Q: The target is a transposase-like zinc-binding domain-containing protein from uncultured Sneathia sp.

Target sequence: MEEKAIDKYLALNKEDQKSIYDNMLEEYVKKVRVCFFCKSRKIKKNGKQYNIQRFICLKCSKTFAVSTLPPQNKLKKYISLYIKEYDIKKISDILNVSPKQQFQWRTKFIDEINKIYEN

Starting minibinder: MSKYEKIIRELAEKFIESLEGAKEFIAKNVENEETREDMYDILEYLKENPEYLEIGLRFLERLLRR

In silico complex, binder last:
């Protein structure tokens, strides 16, 4: 199942590969909503710009996009390392992410791939 | 079958019965404390997300192999 998922992902076109990443990022952001500037969890959605969800911090009144949230670059890098079949310890060393976080990203990645192929 | 595959097979049998039994098995059979704590975190997630059990068991085996 997992080994087939990497092959399935690599067979997808770039638009579908981007869609998987975008869905994973959106779900991850929902779980870790903190203000990029003051770290407050008092965050509300603040419309979309170019189809990218923006947020406003209710504590400091600053706005930001999904792409500015820590650890957005770690998720993208995780996918690239996982596809190359780096082991858990190596990924932990490179990205400083826990095995639990890697597992959660891994399962979501596989789910998103399977959803595309089920349709 | 490797020793890690045997450990994970028995872990799976214990986990199906109870999360606590699986944790006890890990406490007795996995020496490294950091590895034990990481495995506990994964099992707790699997309890709430049982559809990932098969993927989770393979992930746990890789944790043991480091």
């Amino acid at each position: 199942m997992e080994e087939k998922a990497i092959d399935k992902y690599l067979a997808l076109n770039k638009e579908d590969q981007k869609s998987i990443y975008d869905n994973m990022l959106e779900e991850y952001v929902k779980k870790v909503r903190v203000c990029f500037f003051c770290k407050s969890r008092k965050i509300k959605k603040n419309g979309k710009q170019y189809n990218i969800q923006r947020f406003i911090c209710l504590k400091c009144s600053k706005t930001f996009a999904v792409s500015t949230l820590p650890p957005q670059n770690k998720l993208k890098k995780y996918i690239s390392l996982y596809i190359k079949e780096y082991d858990i310890k190596k990924i932990s060393d490179i990205l400083n992410v826990s095995p639990k976080q890697q597992f959660q990203w891994r399962t979501k990645f596989i789910d998103e791939i399977n959803k595309i192929y089920e349709n | 079958m490797s020793k890690y595959e045997k450990i994970i097979r028995e872990l799976a049998e214990k986990f199906i019965e109870s999360l606590e039994g699986a944790k006890e098995f890990i406490a007795k059979n996995v020496e490294n404390e950091e590895t034990r704590e990481d495995m506990y975190d994964i099992l707790e997630y699997l309890k709430e997300n049982p559809e990932y059990l098969e993927i989770g068991l393979r992930f746990l085996e890789r944790l043991l192999r480091r």

A: All structures and binding effects here are computed predictions, not measurements.

Q: What does the binder replacement Tyr52Ile do? This loop tyrosine lies against target Thr107 and hydrogen-bonds to target Asp111.

A: It is predicted to diminish binding greatly, and no reliable pose emerges. Isoleucine has neither the ring nor the hydroxyl, and losing either could matter.

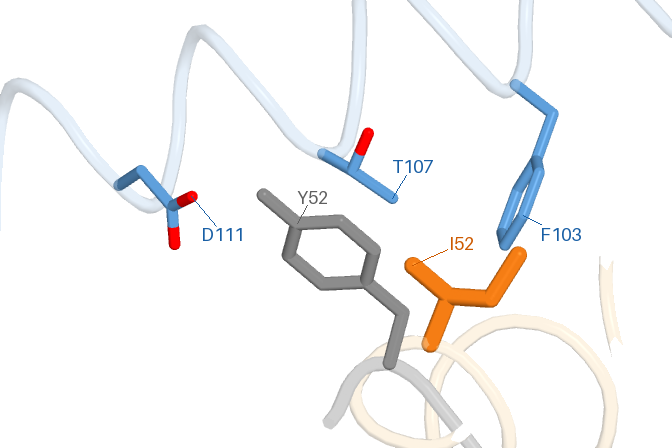
Tyr52Ile is overlaid on the earlier pose near Phe103, Thr107 and Asp111, with the old side chain gray, the new one orange and target residues blue. In every panel, a dashed line is a polar contact in that particular model; a bond that most other predictions lack is treated as absent in the text.

Q: And Arg66Gln, at the binder's C-terminus, where arginine only grazes target Lys89?

A: This mutant is predicted to boost binding and becomes the baseline. Glutamine settles against target Asp87, Ile88 and Lys89, hydrogen-bonding to the backbone of the last two. A neutral amide probably suits this spot better than a positive charge beside a lysine.

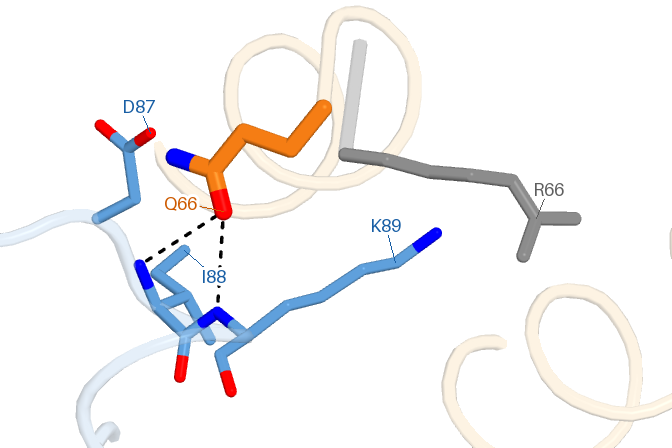
Arg66Gln is shown with target Asp87, Ile88 and Lys89.

Q: Ile42, in the binder's third helix, contacts target Pro99 and Lys100. How does Ile42Tyr fare?

A: It comes out far behind in the prediction, with no dependable placement on the target. The larger, rigid ring may not fit between the helices.

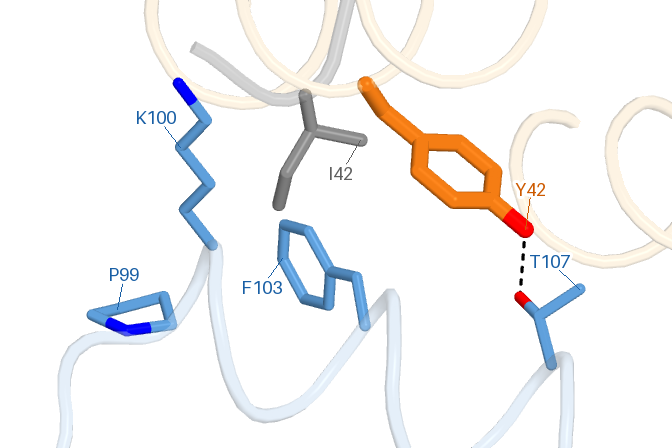
Ile42Tyr appears with target Pro99, Lys100, Phe103 and Thr107.

Q: What about Tyr45Phe with Leu63Met? Tyr45, in the third helix, covers target Lys100, Phe103 and Gln104; Leu63, in the fourth, meets target Ile88, Lys89 and Pro99.

A: The pair is predicted to destabilize the complex severely, leaving the pose uncertain. One replacement removes a hydroxyl and the other makes a hydrophobic contact more flexible, but their effects cannot be separated.

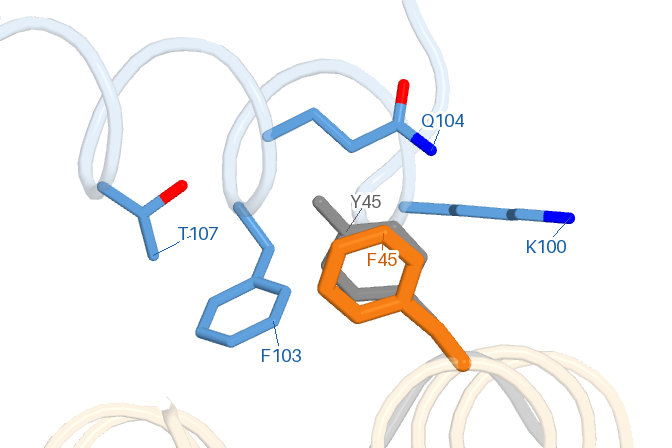
Tyr45Phe is shown with target Lys100, Phe103, Gln104 and Thr107.

Q: Phe59, in the fourth helix, sits among target Ile88, Pro99, Phe103 and Arg106. What happens with Phe59Arg?

A: It is predicted to be highly deleterious, and no convincing pose remains. The likely problem is a positive charge in a largely hydrophobic site already bordered by an arginine.

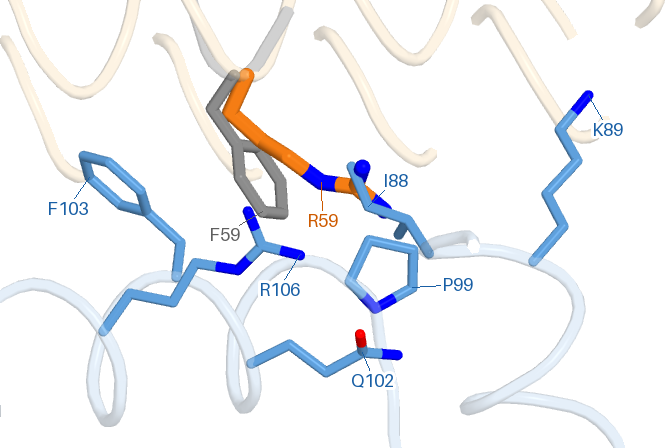
Phe59Arg is overlaid near target Ile88, Pro99, Phe103 and Arg106.

Q: How about Tyr52Phe with Arg58Lys? In the baseline, Tyr52 touches target Phe103 and Thr107 and hydrogen-bonds to Asp111, while Arg58, in the fourth helix, forms a salt bridge with target Glu3.

A: Together they are predicted to diminish binding sharply, with no clear bound arrangement. Phenylalanine cannot make the hydrogen bond and lysine alters the salt bridge's geometry, so either could be responsible.

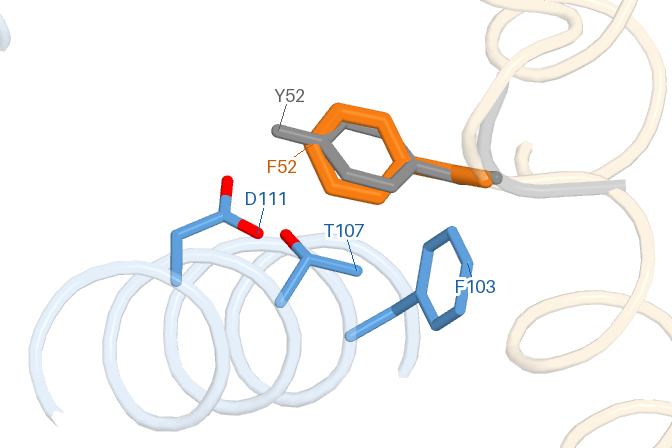
Tyr52Phe is overlaid near target Phe103, Thr107 and Asp111.

Q: Does Asp38Ser matter? This third-helix aspartate rests on target Pro99.

A: It is predicted to be neutral, so the baseline keeps aspartate. Serine makes the same contact, suggesting that the charge contributes little.

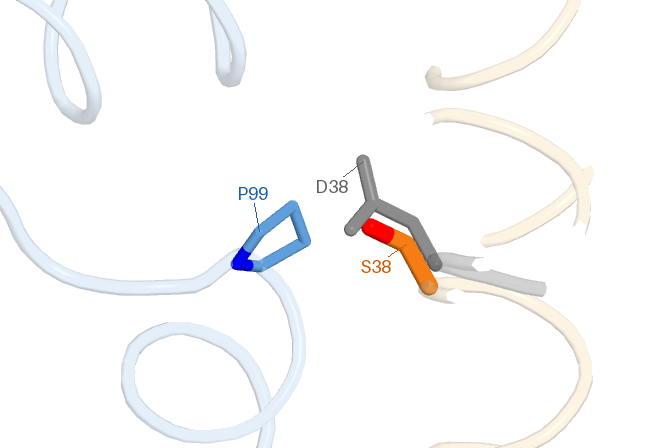
Asp38Ser is shown beside target Pro99.

Q: And Asp41Glu, one helical turn along, where aspartate leans on target Lys100?

A: It comes out about level in the prediction and is not kept. Glutamate preserves the charge and the Lys100 contact, which may explain the tolerance, although binder Tyr52 loses its packing against target Asp111.

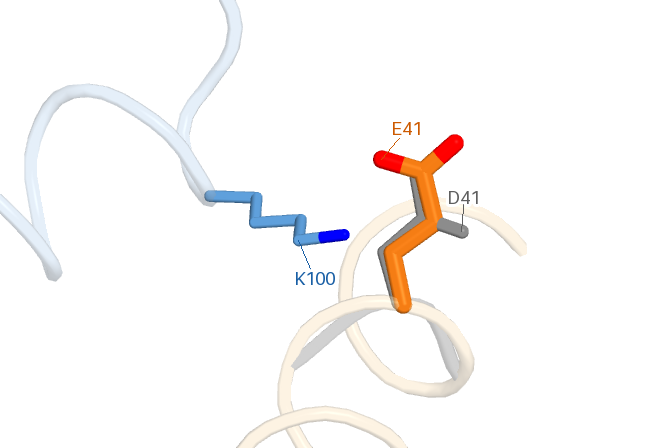
Asp41Glu is shown beside target Lys100.

Q: Leu46, also in the third helix, touches target Phe103. What does Leu46Val do?

A: It is predicted to destabilize the complex greatly, and the binder finds no trustworthy pose. Valine is shorter and less suited to helices, so it may miss the ring or unsettle the binder.

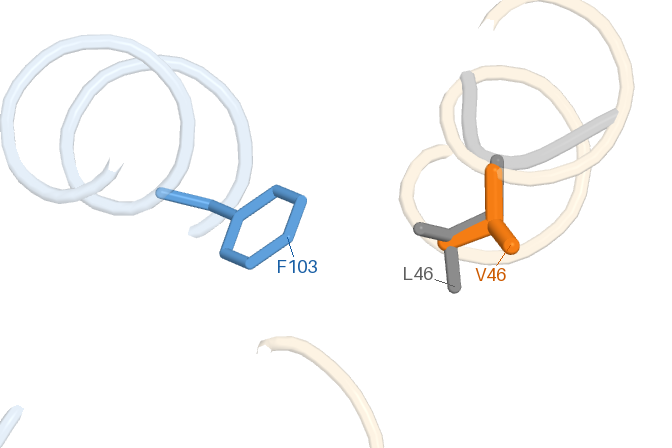
Leu46Val is overlaid near target Phe103.

Q: What about Tyr45Glu with Tyr52Asn? Tyr45 spans target Lys100, Phe103 and Gln104, while Tyr52 contacts target Phe103, Thr107 and Asp111.

A: This mutant comes out far behind in the prediction. Glu45 touches target Phe103 and hydrogen-bonds to Gln104, but Asn52 reaches only Thr107. The binder shifts, its Ile42 and Leu63 leaving target Pro99 and its Ile55 leaving Phe103. Losing the Asp111 hydrogen bond is a plausible cause, though neither replacement is isolated.

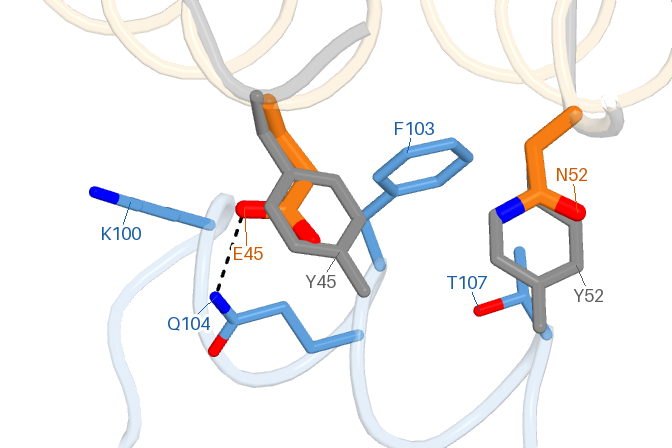
Tyr45Glu and Tyr52Asn appear with target Lys100, Phe103, Gln104 and Thr107, the old binder overlaid on the new pose.

Q: And Leu46Gln with Arg62Tyr? Leu46 meets target Phe103; Arg62, in the fourth helix, pairs with target Glu2 but lies near the like-charged Arg106.

A: The combination is predicted to be deleterious. Gln46 hardly reaches target Phe103, and Tyr62 lies on Ile88, Lys89 and Pro99 in a shifted pose. Binder Asp41 gains a salt bridge to target Lys100 and Tyr45 a hydrogen bond to target Thr107, but these apparently cannot offset the disrupted packing, including Ile42's lost contacts.

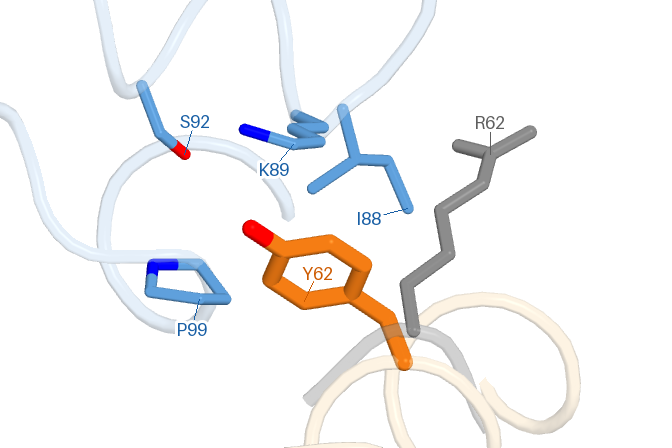
Arg62Tyr appears with target Ile88, Lys89, Ser92 and Pro99, the old binder overlaid on the new pose.

Q: What does Arg58Lys do alone, at the salt bridge with target Glu3?

A: It is predicted to diminish binding greatly, without a reliable pose. Charge alone seems insufficient; arginine's reach or broad guanidinium group may matter. This replacement could therefore account for the earlier result with Tyr52Phe.

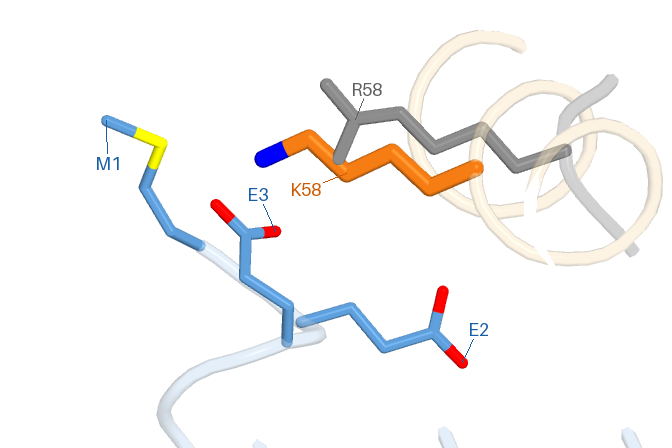
Arg58Lys is overlaid near target Met1, Glu2 and Glu3.

Q: How does Ile42Met with Arg62His fare? Ile42 contacts target Pro99 and Lys100, and Arg62 bridges to target Glu2 near Arg106.

A: The pair is predicted to be strongly deleterious, and the binder's placement becomes uncertain. Methionine changes the packing shape and histidine probably forfeits the salt bridge, but the cause is unresolved.

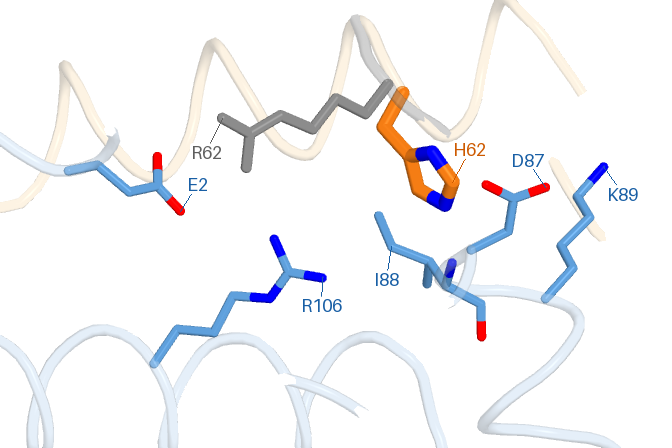
Arg62His is overlaid near target Glu2, Ile88 and Arg106.

Q: And Tyr45Glu with Arg62Glu? These replace the ring over target Lys100, Phe103 and Gln104 and the arginine near target Glu2 and Arg106.

A: They are predicted to stabilize the complex, and both join Gln66 in the baseline. Glu45 touches target Phe103 and hydrogen-bonds to Gln104, while Glu62 contacts Ile88 and forms a salt bridge with Arg106. Binder Phe59 gains target Gln102, though Ile42 and Ile55 lose some contacts. Turning repulsion into attraction probably helps, but the gain belongs to the pair. Glu45's presence also points toward Tyr52Asn as the earlier liability.

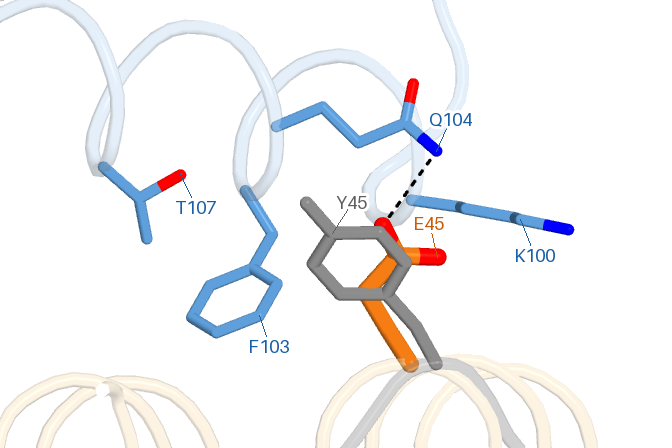
Tyr45Glu is shown with target Lys100, Phe103, Gln104 and Thr107.

Q: What happens with Glu62Leu, where glutamate now contacts target Ile88 and Arg106?

A: It comes out far behind in the prediction. Leucine still touches Ile88 but cannot form the salt bridge, suggesting that the charge pairing is what counts.

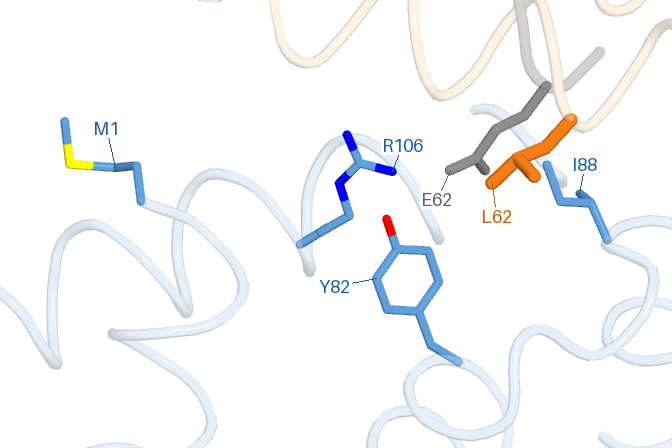
Glu62Leu is shown with target Met1, Tyr82, Ile88 and Arg106.

Q: What about Glu45Asp with Leu46Ala? Both old residues touch target Phe103, and Glu45 hydrogen-bonds to target Gln104.

A: This mutant is predicted to diminish binding. Asp45 keeps the hydrogen bond and adds a salt bridge to target Lys100, but Ala46 makes no lasting contact, and binder Tyr52 lets go of target Asp111. Those losses may outweigh the new bridge, though the replacements cannot be judged separately.

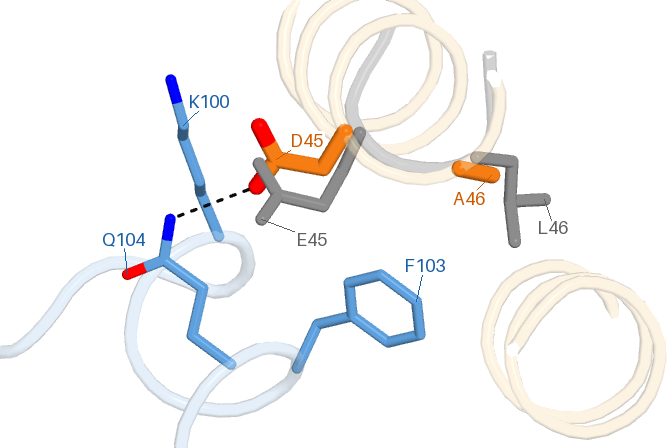
Glu45Asp and Leu46Ala appear with target Lys100, Phe103 and Gln104.

Q: And Glu62Ala with Gln66Met? Glu62 touches target Ile88 and pairs with Arg106; Gln66 contacts target Asp87 and hydrogen-bonds to the backbone of Lys89.

A: They are predicted to destabilize the complex markedly. Ala62 touches target Ile88 and Met66 lies on Ile88 and Lys89, but the salt bridge and hydrogen bond are gone. Nonpolar contact seems a poor substitute for them.

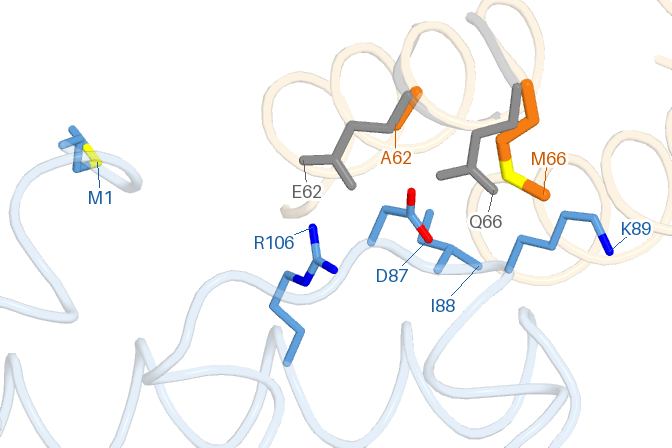
Glu62Ala and Gln66Met appear with target Met1, Asp87, Ile88, Lys89 and Arg106.

Q: Which design is best overall?

A: The one carrying Tyr45Glu, Arg62Glu and Arg66Gln, which comes out far ahead of the start in the prediction, with a confidently modelled interface.

Final sequence: MSKYEKIIRELAEKFIESLEGAKEFIAKNVENEETREDMYDILEELKENPEYLEIGLRFLEELLRQ

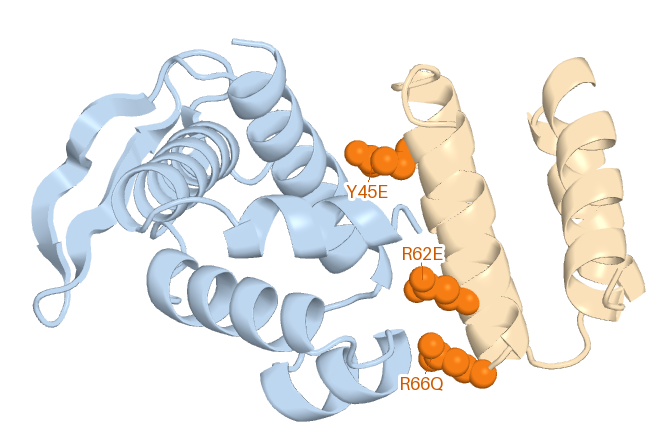
The final complex shows the target in pale blue, the binder in pale orange and side chains that differ from the start as orange spheres.

Q: What does this target want from a binder?

A: The predictions favor a close-fitting hydrophobic center over target Ile88, Pro99 and Phe103, supplied by binder Phe59, Leu46, Ile42 and Leu63, although Leu63 is never varied alone. Around it they favor specific polar partners: Tyr52 for target Asp111, Glu62 for target Arg106, Gln66 for the backbone at target Lys89 and, less certainly, Glu45 for target Gln104. They also favor keeping Arg58 near the target's N-terminus, while binder positions 38 and 41 tolerate the modest replacements tried.

They disfavor a positive charge at binder position 59, a bulky ring at 42, a shorter side chain at 46, lysine at 58, and nonpolar side chains that give up the polar bonds at 52 and 62.